# Side-chain requirements of a minibinder against Hymenobacter YciE

The target is the ferritin-like metal-binding protein YciE from Hymenobacter, represented by this sequence: MNQLNSMQDLLMHDVQMMHSAETQALEGMTAMIQSASDPKLKAAFEKHGVETQQQIARLEQIMTMMDIKPTREANSAVKGLISDTEKLLRKDSSPEILDAMLIAAAQKIEHYEIACYGTAVRMTEDLGLTQAAELLRQTLEEEKKTDKLLTDLAEARVNTKAEQKL

The starting design is a 74-residue minibinder: SEDPKEIAISTLYRMAARYEGAYEWLEEHEEELEAALDDPDAFDAFMKLIRENFPPKFVRFAATVFRLYRIALQ

Co-folded model of the target and the binder:
Amino acid sequence: MNQLNSMQDLLMHDVQMMHSAETQALEGMTAMIQSASDPKLKAAFEKHGVETQQQIARLEQIMTMMDIKPTREANSAVKGLISDTEKLLRKDSSPEILDAMLIAAAQKIEHYEIACYGTAVRMTEDLGLTQAAELLRQTLEEEKKTDKLLTDLAEARVNTKAEQKL
Amino acid sequence: SEDPKEIAISTLYRMAARYEGAYEWLEEHEEELEAALDDPDAFDAFMKLIRENFPPKFVRFAATVFRLYRIALQ
């Protein structure tokens, strides 16, 4: 798409970029699941991987409603976040430090997605695209729950380390 | 459709489209792919074929898709 002449054109572009982002996030999740050492963290990544596949399917439903196709163009923001994560995975670190890095990396992706889905929900509502808005709302809530879970896991690790030092 | 099997298969085809010849290879091995979703021995055989034909990144992605499929069935 070479021109953005309407809010619908912008939404079409954003949905394609969100689909690209979710596809890349799922790709990155494979390495994160493999690398995570804490069982609760590994389970959280696995659960979110299942959700991510469903989120891609919802975006494809929206694309069908809008008569658009997925793009091969990579989402630049998520590509950068995935690249940074891959660099960290190549470093030698203790399992505990690696898990902390993985939580931080995952939360950066989740916050990017929360911003994207929040914007898209608003745009679909303003355009009267009620079915698309509901699908996007479902994903937005899943992303917020994942972010909360990752925060809880991070806080549990901090509390455990503080108790060990005391 | 939110059928876990359809999601797993479409996810593999989506990723395969990024690798030369991989989409067509999956089409040619569709029976083996579907068997691998249902049977552990078929899964092991299929993953051996994948490792012999594709780069490690695709192999790891495929293994993860099968893992996520099994989780979704629970």

The site is a helical surface where the target's Leu26, Thr30, Gly49, Val50 and Gln53 lie among the acidic Glu27, Glu46 and Glu60. The binder meets it with helices 1 and 4. All structures and binding effects described here are computed, not measured. Each candidate carries one or more replacements in the binder and is compared with the running best from which it derives.

## 1. p.Thr64Phe

Predicted affinity with p.Thr64Phe is essentially unaltered. In helix 4, threonine rests against target Thr30, while phenylalanine also reaches Leu26, Met29 and Ile33. The broader nonpolar contact brings no evident benefit, and threonine stays.

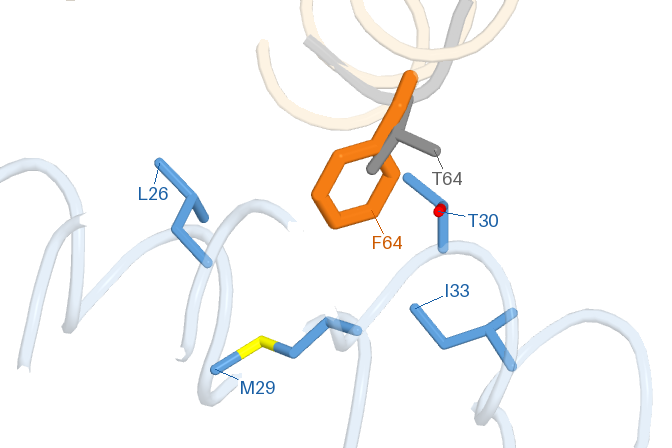
The p.Thr64Phe replacement beside target Leu26, Met29, Thr30 and Ile33, with the old side chain gray, the new one orange and target residues blue. Here and below, any dashes link polar atoms that lie close in one sampled model; the text follows the consensus of the predictions, so the two can differ.

## 2. p.Glu2Met and p.Arg67Leu

Together, p.Glu2Met and p.Arg67Leu likely make a far looser binder. Loop residue Glu2 only grazes target Arg58, whereas Arg67 in helix 4 forms a salt bridge with target Glu46. The candidate cannot be placed reliably on the target. Losing the charge pair is a plausible cause, though neither replacement is tested alone.

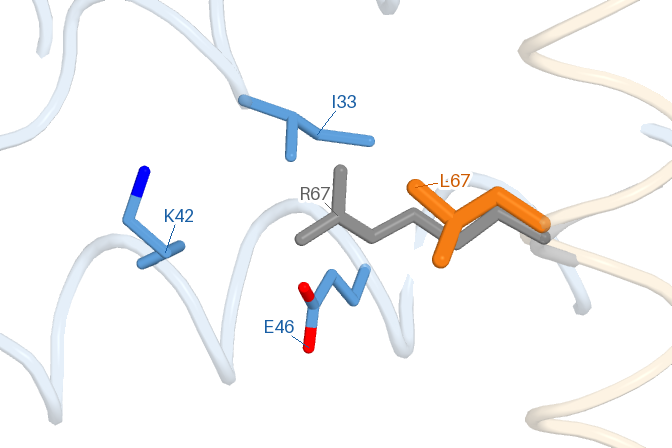
The p.Arg67Leu replacement with target Ile33, Lys42 and Glu46.

## 3. p.Thr64Asn

The p.Thr64Asn replacement reduces modelled target engagement. No dependable bound arrangement emerges, so the new contacts are unknown. Asparagine may be too polar for the surface around target Thr30, which accepts both threonine and phenylalanine.

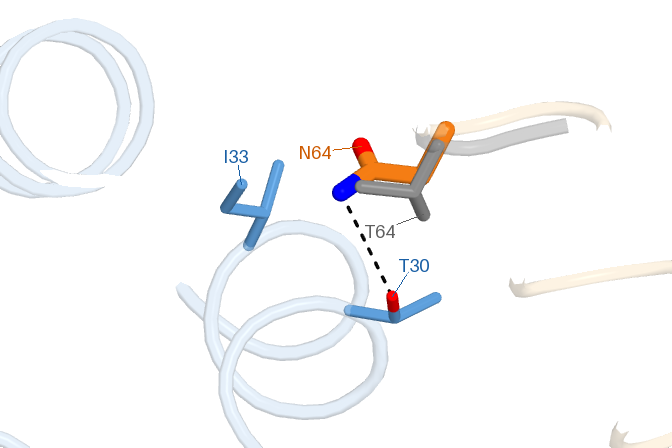
The p.Thr64Asn replacement with target Thr30 and Ile33.

## 4. p.Glu2Asp and p.Leu68His

For p.Glu2Asp with p.Leu68His, predicted binding is sharply down. Leu68 in helix 4 nestles against target Glu46, Gly49, Val50 and Gln53, and the candidate's placement is uncertain without it. Polar histidine probably fits this patch poorly, although the conservative loop replacement could contribute.

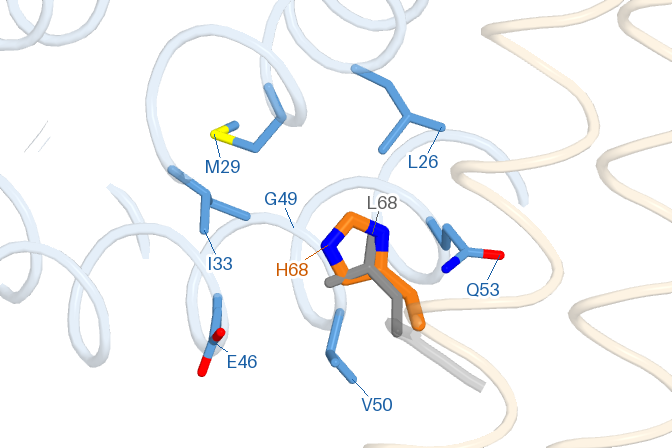
The p.Leu68His replacement with target residues including Glu46, Gly49, Val50 and Gln53.

## 5. p.Thr11Ser and p.Arg60Ala

With p.Thr11Ser and p.Arg60Ala, computed binding strength is higher than for the running best. Serine in helix 1 preserves threonine's hydrogen bond to target Gln53. In helix 4, Arg60 lies against target Gln34, whereas alanine only brushes Thr30 and Gln34. The long arginine appears dispensable, but the contacts do not reveal which replacement helps. Both are carried forward.

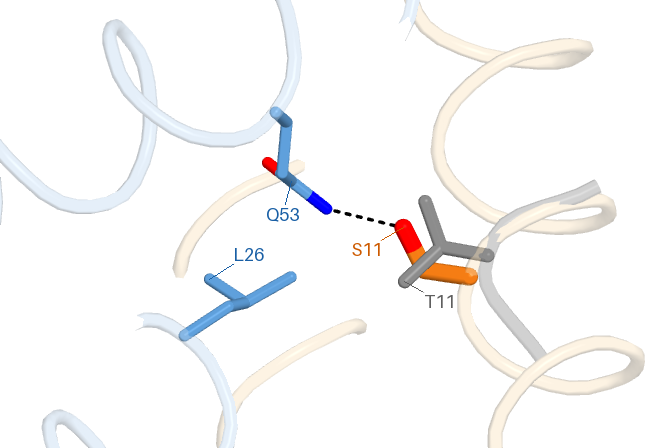
The p.Thr11Ser replacement with target Leu26 and Gln53.

## 6. p.Val65Tyr and p.Ile71Glu

In the candidate bearing p.Val65Tyr and p.Ile71Glu, predicted recognition of the target is poorer. Both lie in helix 4. Val65 scarcely reaches target Gln53, while tyrosine hydrogen-bonds to the Leu26 backbone and meets Thr30, Gly49 and Gln53. Glutamate, however, gives up Ile71's contacts with target Glu46 and Val50.

Elsewhere, helix 1 gains some packing, but binder Leu68 loses target Gly49 and Gln53. Crowding by tyrosine or repulsion between the glutamates may outweigh the gains.

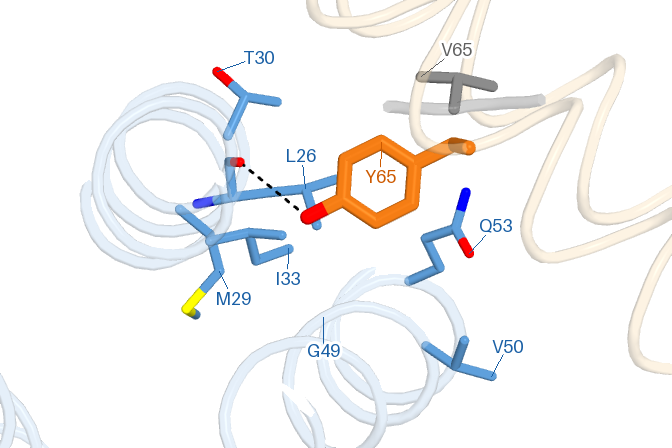
The p.Val65Tyr replacement with target residues including Leu26, Thr30, Gly49 and Gln53.

## 7. p.Met15Thr

Predicted affinity improves with p.Met15Thr. Methionine in helix 1 simply leans on target Glu27; threonine keeps that contact and adds a hydrogen bond. A hydroxyl probably suits the carboxylate better than a nonpolar chain does. Thr15 joins the running best.

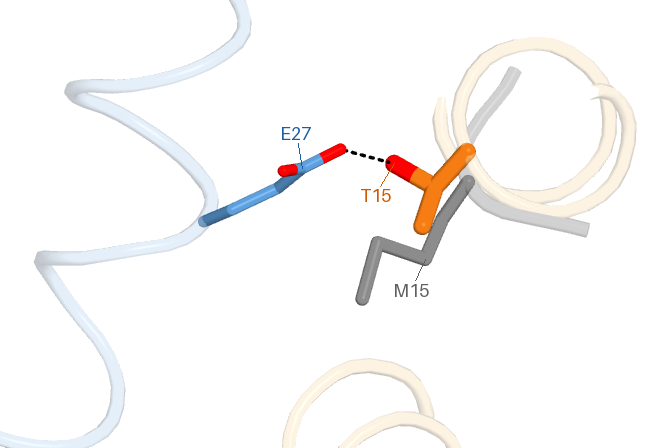
The p.Met15Thr replacement with target Glu27.

## 8. p.Asp3Glu

The p.Asp3Glu replacement is expected to make the binder neither tighter nor looser. Neither acidic side chain makes lasting contact with the target from this loop, and aspartate is retained.

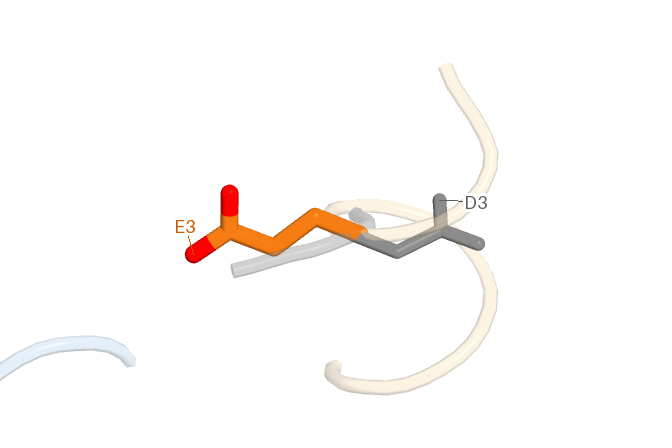
The p.Asp3Glu replacement, with no target residue near enough to draw.

## 9. p.Lys57Gln and p.Ala72Leu

Combining p.Lys57Gln and p.Ala72Leu greatly reduces modelled engagement. Within helix 4, glutamine forfeits Lys57's salt bridge to target Glu86, while leucine turns Ala72's marginal contact with target Val50 into fuller packing. Either the lost charge or the added bulk could be responsible.

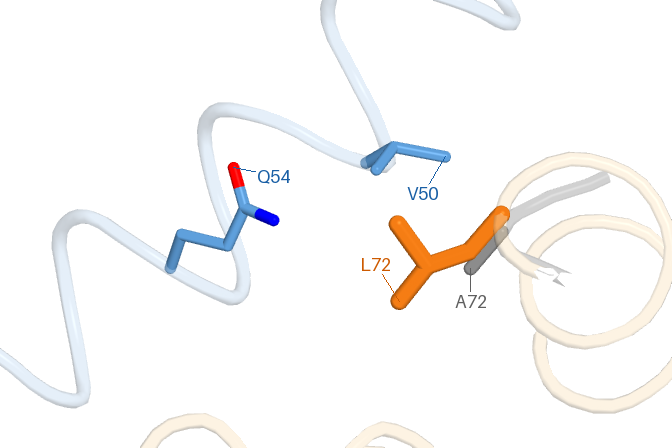
The p.Ala72Leu replacement with target Val50 and Gln54.

## 10. p.Ala8Ser

For p.Ala8Ser, predicted binding is up. Alanine and serine both merely skim target Gln53 from helix 1, so the contacts do not explain the gain. Ser8 is carried forward.

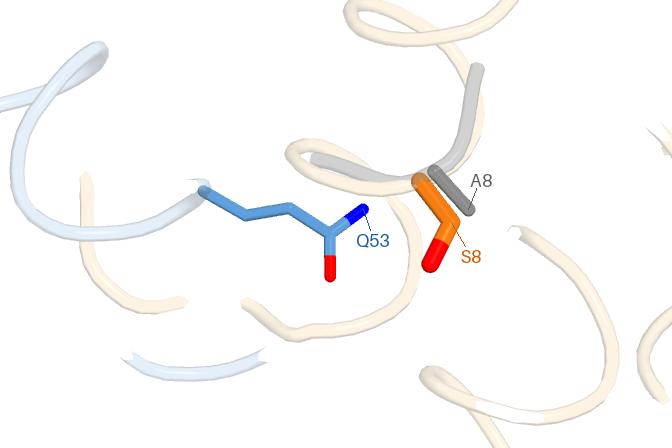
The p.Ala8Ser replacement with target Gln53.

## 11. p.Asn53His

Computed binding strength with p.Asn53His seems level with the running best. This binder position lies in helix 3, where neither residue steadily engages the target. Asparagine stays.

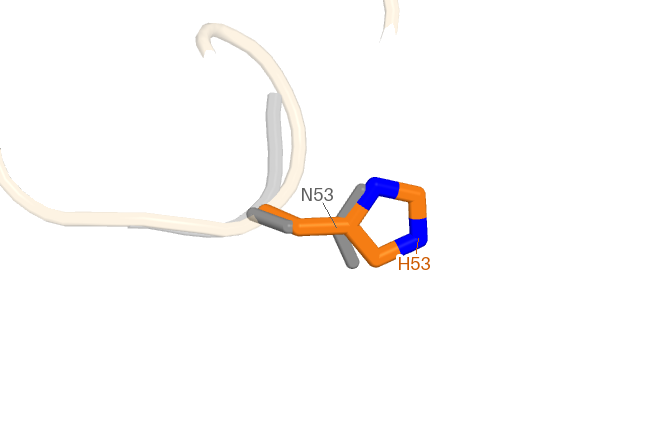
The p.Asn53His replacement, with no target residue close enough to show.

## 12. p.Trp25Phe and p.Thr64Leu

With p.Trp25Phe and p.Thr64Leu, predicted recognition is poorer. Binder position 25, in helix 2, makes no persistent target contact in either form. Thr64 now both packs against and hydrogen-bonds to target Thr30, whereas leucine meets Met29 instead. Leaving Thr30 may matter, since the tolerated phenylalanine at position 64 keeps that neighbor, but removing tryptophan could also disturb the binder's fold.

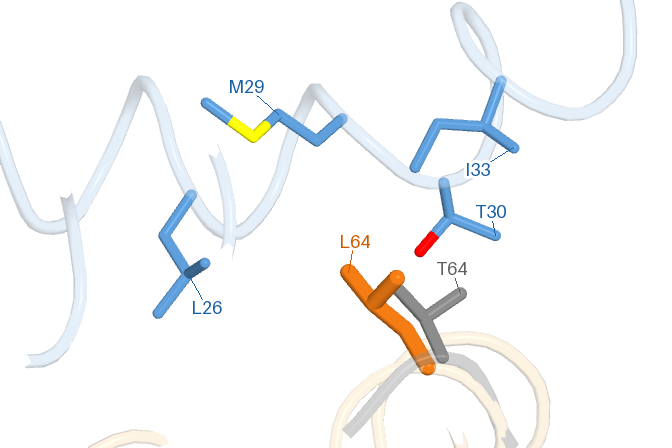
The p.Thr64Leu replacement with target Leu26, Met29, Thr30 and Ile33.

## 13. p.Arg14Ser and p.Leu68Ser

Predicted affinity is severely compromised by p.Arg14Ser with p.Leu68Ser. Arg14 in helix 1 touches target Thr23 and forms a salt bridge with Glu60, while binder Leu68 covers the patch around target Gly49. The serines yield no trustworthy complex, presumably because they supply neither the charge nor the nonpolar bulk. Their separate effects are unresolved.

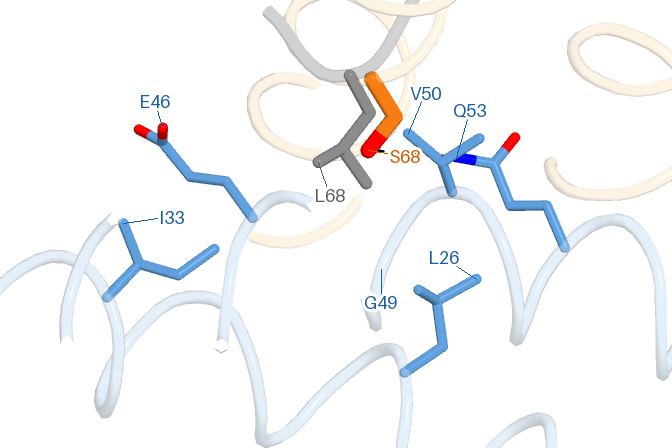
The p.Leu68Ser replacement with target residues including Glu46, Gly49, Val50 and Gln53.

## 14. p.Val65Ala

The p.Val65Ala replacement is predicted to give a far looser binder. Only a faint contact with target Gln53 disappears, which hardly explains so large an effect. Valine may instead support helix 4 within the binder's own fold.

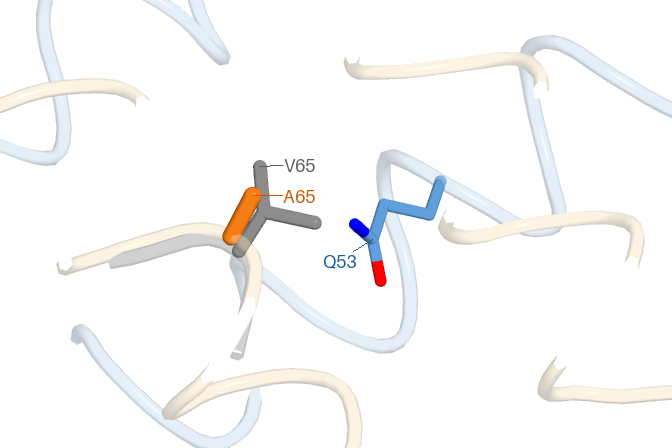
The p.Val65Ala replacement with target Gln53.

## 15. p.Arg67Met and p.Ile71Gln

Modelled engagement falls steeply with p.Arg67Met and p.Ile71Gln. Methionine lies against target Ile33 and Glu46 but cannot reproduce arginine's salt bridge. Glutamine hydrogen-bonds to target Glu46 in place of isoleucine's packing against Glu46 and Val50. Jointly, the new contacts appear to be poor substitutes for the old.

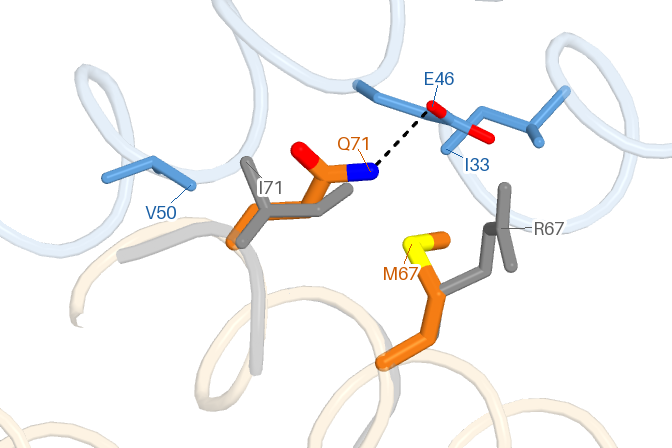
The p.Ile71Gln and p.Arg67Met replacements with target Ile33, Glu46 and Val50.

## 16. p.Arg14Tyr

For p.Arg14Tyr, predicted binding is far down. Tyrosine contacts target His19, Glu60 and Pro70, but offers Glu60 a neutral hydrogen bond in place of a salt bridge. Binder Tyr19 gains a hydrogen bond to target Glu27 as binder Thr15 loses its own. The result suggests that positive charge matters more here than aromatic surface, and arginine stays.

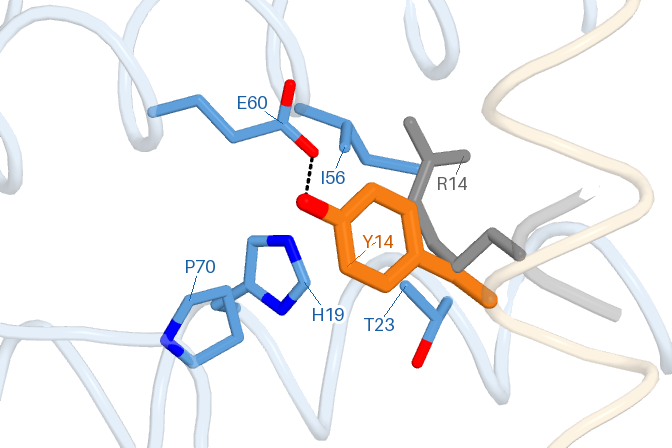
The p.Arg14Tyr replacement with target His19, Thr23, Ile56, Glu60 and Pro70.

## The resulting design and the target's preferences

The best design overall is candidate 10, which carries p.Ala8Ser, p.Thr11Ser, p.Met15Thr and p.Arg60Ala. Its predicted binding is far better than that of the starting design, and its interface is modelled with confidence.

Its sequence is: SEDPKEISISSLYRTAARYEGAYEWLEEHEEELEAALDDPDAFDAFMKLIRENFPPKFVAFAATVFRLYRIALQ

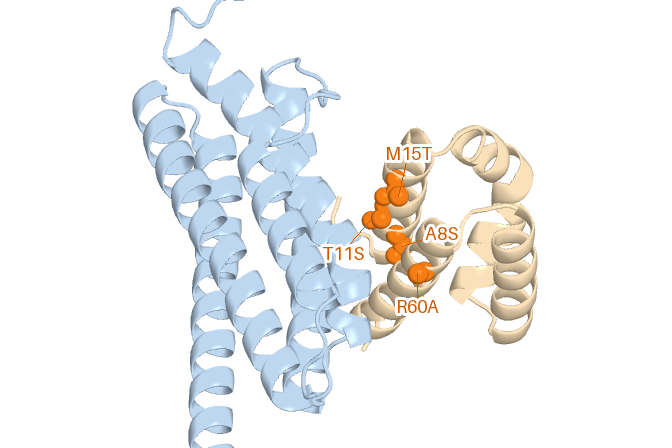
The final complex, with the target pale blue, the binder pale orange and side chains that differ from the start as orange spheres.

On helix 1, the predictions favor positive charges and small hydroxyl side chains. Binder Arg14 and Arg18 pair with target Glu60 and Glu27, respectively, while Ser11 and Thr15 hydrogen-bond to target Gln53 and Glu27. Binder Ile7 adds packing against target Gln53 and Gln54, and Ser8 is preferred for reasons that remain unclear.

On helix 4, they favor mostly nonpolar packing: Phe61 against target Leu26 and Glu27, Leu68 over target Gly49 and Val50, and Ile71 against target Glu46 and Val50. Alongside these, Thr64 hydrogen-bonds to target Thr30, Arg67 pairs with target Glu46, and alanine suffices at binder position 60.

The predictions argue against tyrosine at binder position 14, asparagine at 64 and alanine at 65. Less directly, paired replacements caution against polar residues at 68 or 71 and against removing the charge at 57 or 67. Throughout, they favor preserving the existing salt bridges and close packing over adding bulk to reach more of the target.